Shaping a nanobody against a phage tail completion protein

How can a binder cover the greasy side chains of a β-sheet while also satisfying the backbone groups and charges in the loops around it? That is the problem at this site on the tail completion protein of an uncultured Caudovirales phage.

The target sequence is: MTSQLDSILDAVEAMTVTGVTTVYRGSSLKDSAEIADIPMRIISAIGMSSARIQTKTLGGSGHVMMAEWTITDLALLRSAGMGLGLSDIAPSVEAYLGAYHDAVRSLSAPSWALIDLRCRAQVLEFPAASSRNYDAVVATLVFREINQ

The starting nanobody is: QVQLVESGGGSVQAGGSLRLSCAASGSTNLLYNLGWFRQAPGKEREGVAALSRLLKRTYYADSVKGRFTVSLDNAKNTVYLQMNSLKPEDTALYYCAAADELSFLYLKPEKYNYWGQGTQVTVSA

Predicted complex (target, then binder):
């Protein structure tokens, strides 16, 4: 059995999210290019688990362990400025949330299904120790592989 | 809930090596950062090494670069710290830590919300 992780990552990378066209895999991001590429999305698989799925077989029921992949899709959208502690959601964050929910409707394949999505707005200092803060949206997606 | 249990601490002479382990259990699939921290008597807890699961990268305090290596065995949900060329100033209580909130401040203890109880490392001259 070949893992479906690459197919899942390809699909998440390829979806059109209005307003953010630059997309990286986390492993391909270069330190020196990161600030210049904002707004951008960074996607990576951050976890795998197994789901116990009951199956029907000749002679009775059984169970199959199916992989579930947790994908983070981080959007860095715009500078939050030097006013640390402001909690207002920038208009670009609100627009991105709508665009993201529209985009995930296109995620489908016979070999996997999106089974959970959570989005959270967050202010992130990026890169580390830079004193630069950005409005961000952290999307957490859980996919389950479907054996055919 | 995430639980972290460290092991592998002990006493070693300067120049020696130790490998620390941190077994993680619970909802580990949502952990963004995994790190090792240490605290010597009378000092503040400091970041030693960390791993970003988002960026697939490792980060090290300057004092340990080239001597320590952090790694993750996903199959065992276990984080390791390989410590080579140990020095007396490496003597400390070592903590494993994990974060379920995303941060790029990998060596800042305040960015971590799950902690083990620590394992002692003592390096004699």
């Amino acid at each position: 059995m070949t893992s479906q992780l690459d197919s899942i990552l390809d699909a998440v990378e390829a979806m059109t999210v209005t307003g953010v066209t630059t997309v990286y895999r986390g492993s391909s991001l270069k330190d020196s290019a990161e600030i210049a590429d904002i707004p951008m999305r960074i996607i990576s698989a951050i976890g795998m688990s197994s789901a116990r799925i009951q199956t029907k077989t000749l002679g009775g029921s059984g169970h199959v362990m199916m992989a579930e992949w947790t994908i983070t899709d981080l959007a860095l959208l715009r500078s939050a400025g030097m006013g640390l502690g402001l909690s207002d959601i920038a208009p670009s964050v609100e627009a991105y949330l709508g665009a993201y929910h529209d985009a995930v409707r296109s995620l489908s394949a016979p070999s996997w299904a999106l089974i959970d999505l959570r989005c959270r707005a967050q202010v992130l200092e990026f890169p580390a120790a830079s004193s630069r803060n950005y409005d961000a949206v952290v999307a957490t997606l859980v996919f389950r592989e479907i054996n055919q | 809930q995430v639980q972290l249990v460290e092991s592998g601490g002990g006493s070693v002479q300067a120049g020696g090596s130790l490998r620390l382990s941190c077994a993680a259990s619970g909802s580990t699939n949502l952990l963004y950062n995994l790190g090792w921290f240490r605290q010597a008597p009378g000092k503040e807890r400091e970041g030693v090494a960390a791993l970003s699961r988002l960026l697939k990268r490792t980060y090290y305090a300057d004092s340990v670069k080239g001597r320590f290596t952090v790694s993750l065995d996903n199959a065992k949900n276990t984080v390791y710290l390989q410590m080579n060329s140990l020095k007396p100033e490496d003597t400390a209580l070592y903590y494993c830590a994990a974060a379920d909130e995303l941060s790029f401040l990998y060596l800042k203890p305040e960015k971590y919300n799950y902690w083990g109880q620590g394992t002692q490392v003592t390096v004699s001259a």

Every structure and outcome here comes from computation, not measurement. Numbering runs sequentially along each chain, not by an antibody scheme. Each step alters the running best; changed residues are always the nanobody's, and the residues they touch are the target's.

What does N29R/L55N do? N29, in CDR1, grazes target I46, G47 and T70, while L55, in CDR2, rests on G26. The variant ranks far worse and is dropped. With no reliable placement on the target, it leaves open whether the bulky arginine or the polar asparagine is responsible.

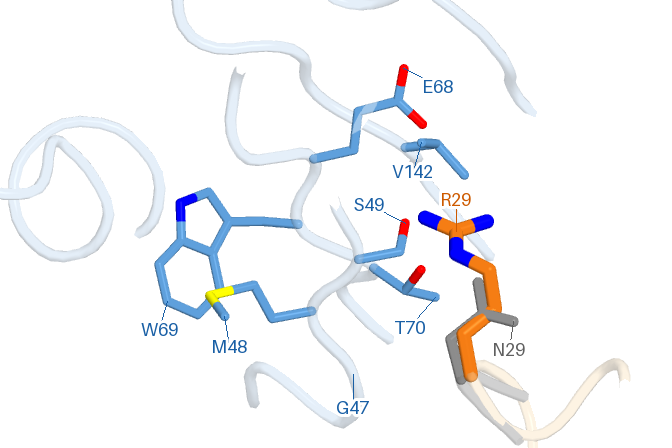
N29R laid onto the earlier pose, with the old side chain gray, the new one orange and target residues, including G47, M48 and T70, blue. The close-ups each come from a single predicted structure, whose polar contacts are dashed; the text follows the consensus of the predictions, so the two can differ.

How does L54H/L55Q fare? L54 lies against target I42 and T72 and hydrogen-bonds through its backbone to S44; L55 covers G26. The pair is predicted to be very harmful, and no convincing complex emerges. Polar side chains may be poor substitutes for leucines on this largely nonpolar surface.

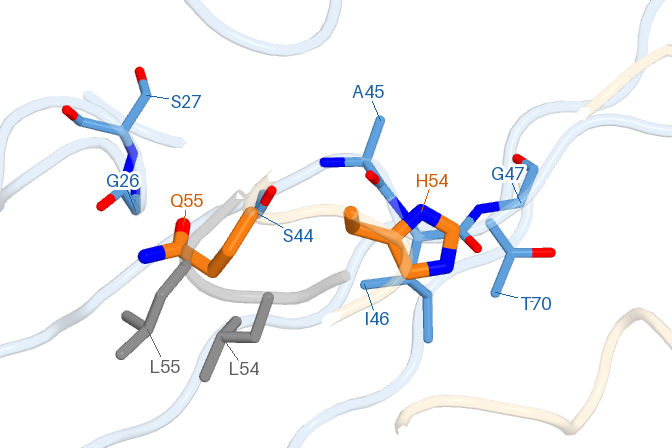
L54H/L55Q laid onto the earlier pose, near target G26, S44 and I46.

What about L105I, in CDR3, where leucine leans on target E125 and A128? This ranks better and becomes the running best. Isoleucine only brushes E125, so the contacts do not explain the gain.

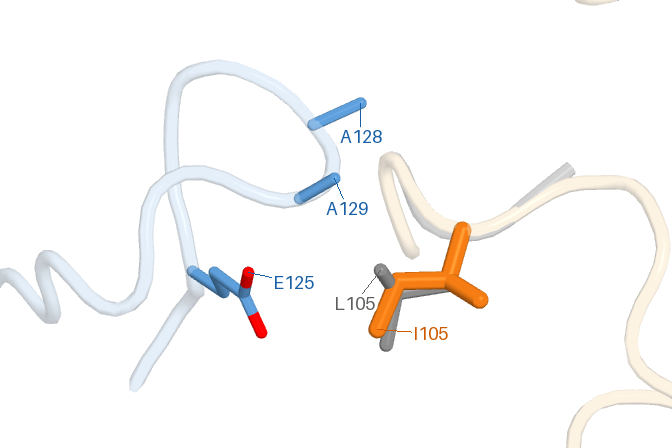
L105I beside target E125, A128 and A129.

What happens with R57Q? R57 hydrogen-bonds to the backbone of target L29 and forms a salt bridge with D31. The change is predicted to be harmless but no help, so arginine stays. Glutamine keeps the backbone bond without the salt bridge, suggesting that the charge pair is dispensable.

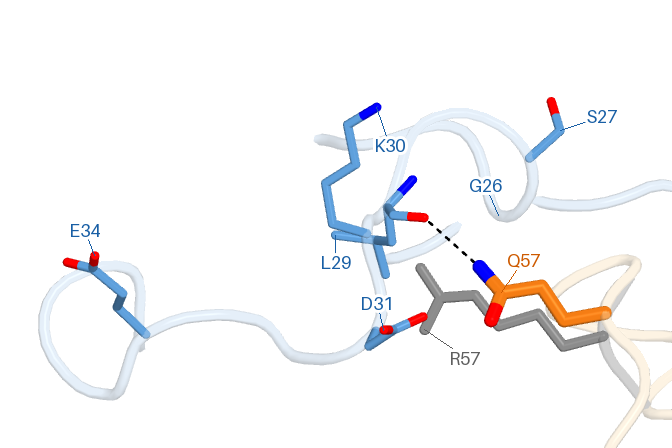
R57Q with target L29, D31 and E34.

How does L54F/R57K compare, given that L54 touches target I42, S44 and T72, and R57 holds L29 and D31? The modelled interaction gets stronger, and both changes are carried forward. F54 keeps the backbone bond and extends its packing to S44 and L74, while K57 preserves arginine's contacts. Elsewhere, nanobody Y32 gains a hydrogen bond to T72, though L102 loses one to Q122. Fuller coverage of the sheet by the ring is a plausible reason, but neither change is tested alone.

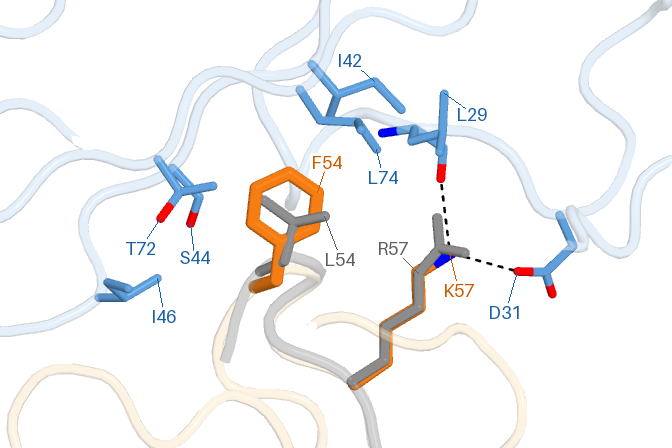
L54F/R57K among target L29, D31, I42, T72 and L74.

What follows from F54V/N113D? F54 spans target I42, S44, T72 and L74, whereas N113 has no lasting contact. The design ranks far worse and finds no dependable pose. Valine may be too short for the patch, although the added negative charge could also matter.

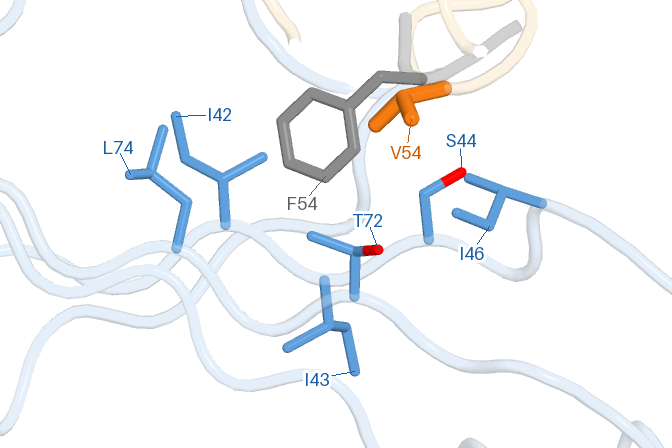
F54V laid onto the earlier pose, over target I42, T72 and L74.

And L55F/K57M, which replaces the leucine on target G26 and the lysine bonded to L29 and D31? It is predicted to destabilize the complex greatly. F55 now meets L29, L74, F126 and P127, and M57 also lies on P127. The lysine's polar contacts vanish, as do the hydrogen bonds from nanobody F54 to S44 and K56 to A45. The added nonpolar contact apparently cannot repay those losses.

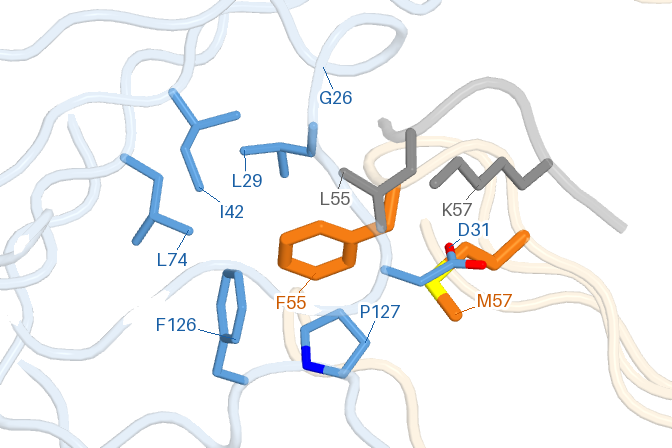
L55F/K57M with target G26, L29, D31, F126 and P127.

What is the effect of L55I/L102G, where L55 sits on target G26 and L102 on L74? The modelled interaction gets much weaker, with no trustworthy pose. Glycine removes a nonpolar side chain and may loosen CDR3, but the isoleucine could share the blame.

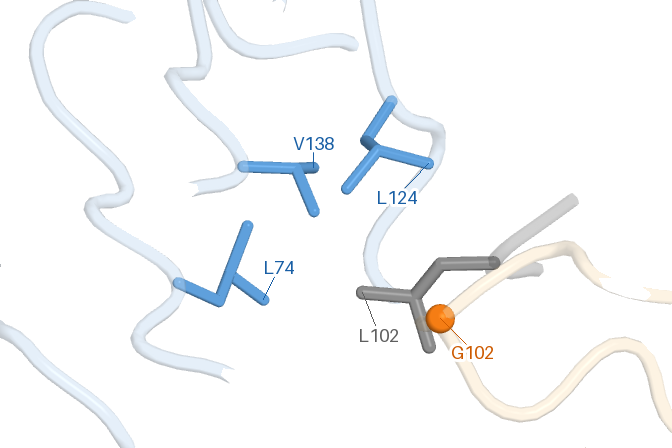
L102G laid onto the earlier pose, facing target L74, L124 and V138.

What does E101D do to CDR3, where glutamate just reaches target R120? It ranks far worse. Aspartate keeps the charge and merely skims L124. Such faint contacts do not account for so large a drop; an effect on loop shape is one possibility.

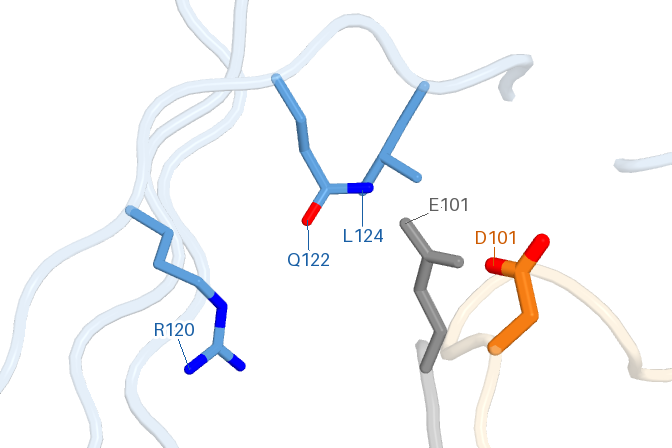
E101D near target R120, Q122 and L124.

How does R53K perform, where arginine donates a hydrogen bond to the backbone of target I46? The ranking is about the same, and the running best stands. Lysine keeps that bond and lies against I46, which nanobody L30 leaves, so the two cations seem interchangeable here.

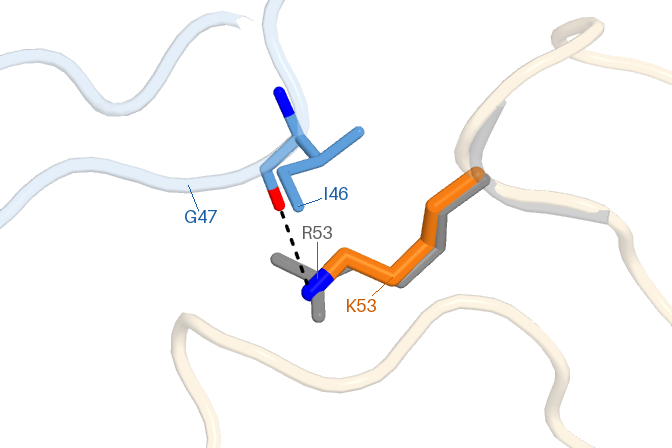
R53K beside target I46 and G47.

What comes of F54I/I105L? F54 covers the target's I42, T72 and L74 patch, and I105 now rests on E125. The pair is predicted to be very harmful and yields no clear binding geometry. Since leucine at 105 was compatible with the starting pose, losing the ring is the likelier cause.

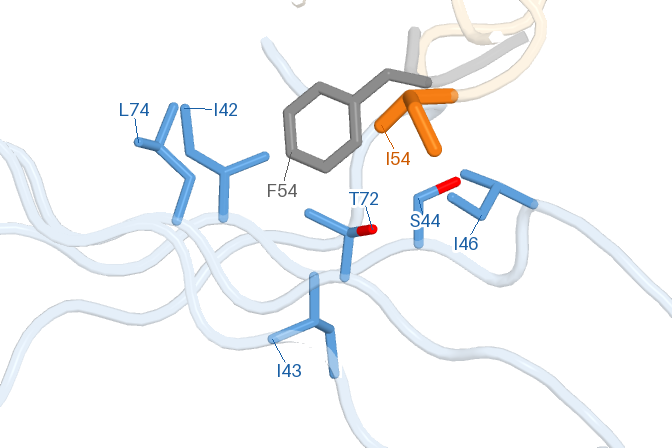
F54I laid onto the earlier pose, with target I42, S44, T72 and L74.

Where does N29R/F54L lead? N29 lightly touches target I46 through S49 and T70, and F54 sits on the sheet. The variant ranks far worse and cannot be placed reliably. Earlier designs had a defined pose with L54, whereas both N29R variants lack one, which casts suspicion on the arginine without isolating it.

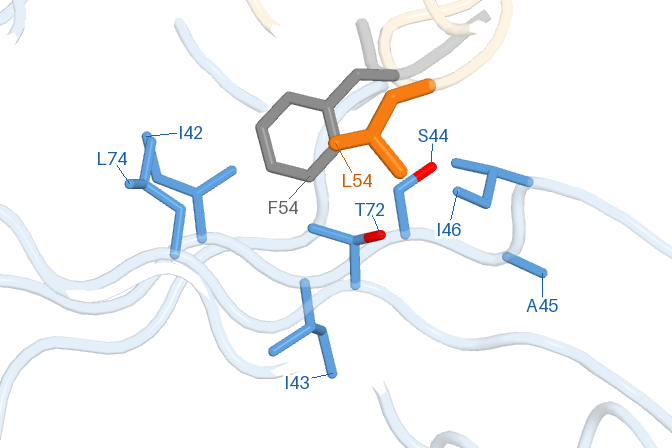
F54L laid onto the earlier pose, against target I42, T72 and L74.

What about L55F/K56R? L55 contacts target G26, while K56 lies along S27 and hydrogen-bonds to the backbone of A45. The modelled interaction gets weaker. F55 keeps G26 and adds F126, but R56 only grazes its partners. As in the earlier L55F step, the A45 bond disappears, so a ring at 55 may displace its neighbor, or arginine may simply fit less well.

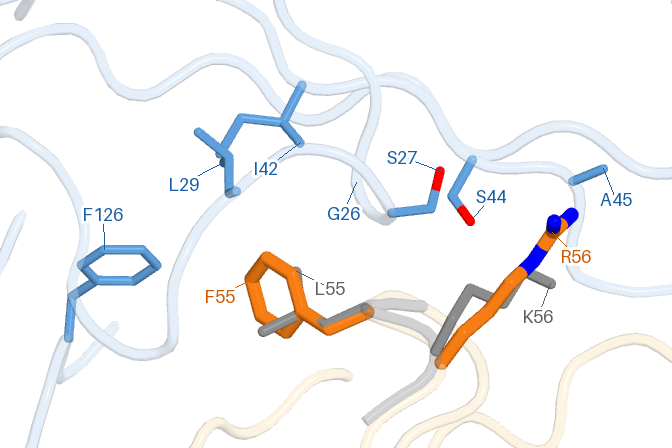
L55F/K56R with target G26, S27, A45 and F126.

How does the complex respond to R53L/I105K? R53 bonds to the backbone of target I46, and I105 rests on E125. The pair is predicted to stabilize the complex and gives a new running best. L53 trades the hydrogen bond for packing on G47 and M48. Nanobody A24 and T28 also close on M48, with T28 making a backbone-to-backbone bond. K105 stays against E125 and reaches the backbone of A128 and S130. Burying the methionine and anchoring the lysine could each contribute.

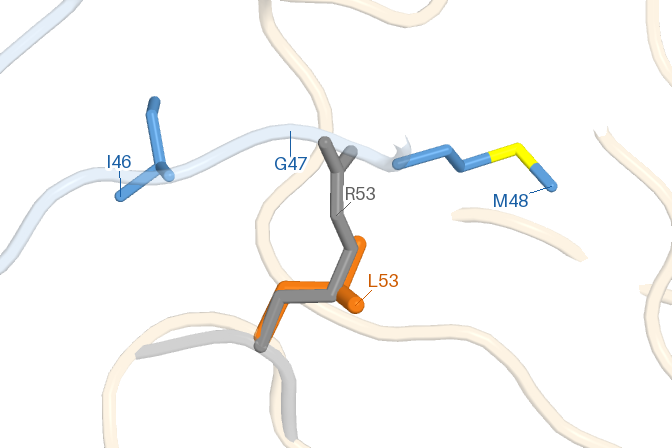
R53L beside target I46, G47 and M48.

What does Y32H/F54G bring? Y32 touches target I46 and T72, hydrogen-bonding to the latter, and F54 covers the adjoining patch. The design ranks far worse. H32 retains the packing without the bond, G54 makes only glancing contacts, and nanobody K56 loses S27 and A45. Removing the phenyl ring probably unseats this stretch of CDR2, though the histidine may add to the cost.

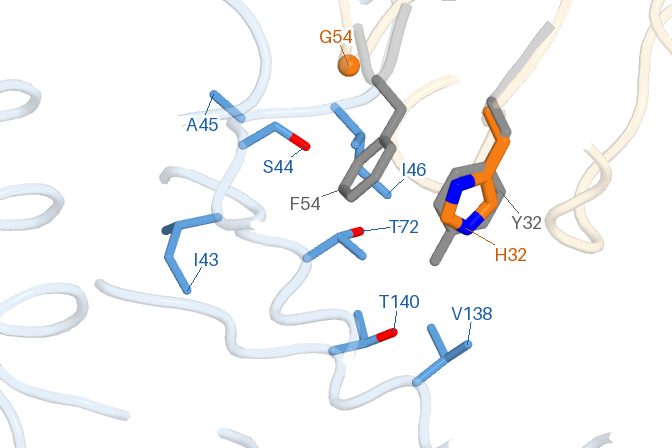
Y32H/F54G with target S44, A45, I46 and T72.

How does F54I/L102M turn out, with F54 and L102 sharing target L74 and L102 also touching L124? It is predicted to be very harmful, and no credible pose results. Both replacements are hydrophobic, so shape seems to matter as well as greasiness.

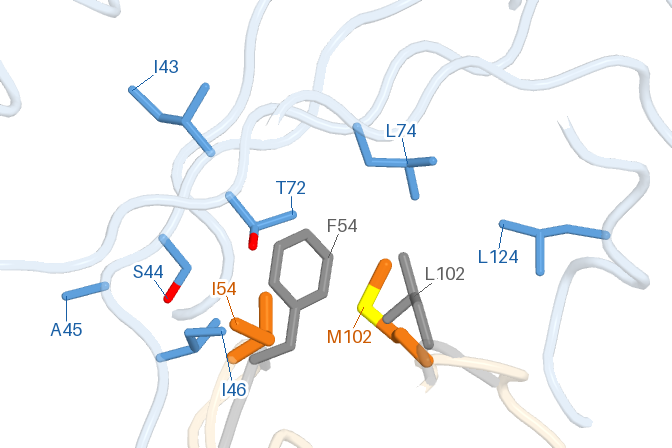
F54I/L102M laid onto the earlier pose, near target T72, L74 and L124.

What results from T28S/F54W? T28 lies against target M48 and pairs with its backbone, while F54 spans I42, S44, T72 and L74. The modelled interaction gets much weaker. W54 keeps those contacts, adds I46 and bonds to the backbone of T72. However, nanobody S28, A24 and L31 come away from M48, and L31 loses its backbone bond to G47. Releasing that loop probably outweighs the gains, whichever change causes it.

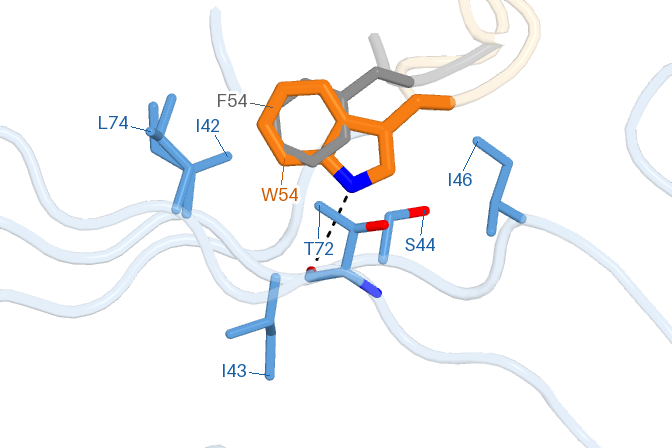
F54W among target I42, S44, I46, T72 and L74.

The best design overall comes from the R53L/I105K step. It differs from the start by R53L/L54F/R57K/L105K, ranks far better, and has a confidently predicted interface.

Its sequence is: QVQLVESGGGSVQAGGSLRLSCAASGSTNLLYNLGWFRQAPGKEREGVAALSLFLKKTYYADSVKGRFTVSLDNAKNTVYLQMNSLKPEDTALYYCAAADELSFKYLKPEKYNYWGQGTQVTVSA

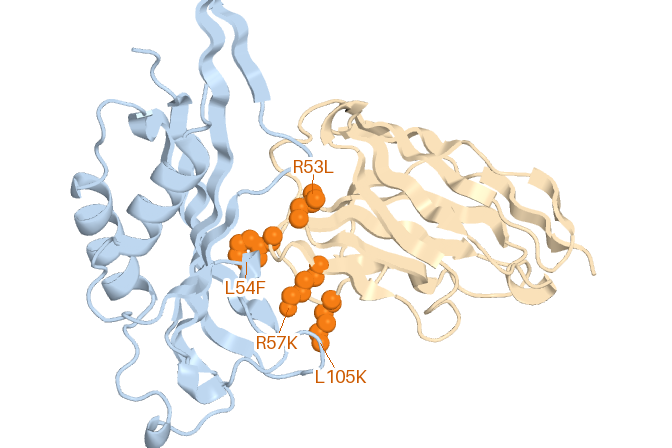
The whole final complex, with the target pale blue, the nanobody pale orange and side chains that differ from the start as orange spheres.

The predictions favor a nonpolar center: nanobody F54 over target I42, T72 and L74, flanked by Y32 on I46 and T72 and by L102 and F104 around L74. They also favor enclosing target M48 with nanobody L53, CDR1 and nearby framework residues, with backbone bonds from T28 and L31 securing that loop. At the rim they favor long hydrogen-bond donors that reach the target's backbone: K56 to A45, K57 to L29, and K105 to A128 and S130. The salt bridge to target D31 appears optional.

The predictions disfavor shortening nanobody E101 to aspartate. On the less certain evidence of paired changes, they also disfavor smaller or larger replacements for F54, substitutes for L55 or L102, and arginine at 29. Above all, they argue against extra packing bought at the cost of several hydrogen bonds to the target.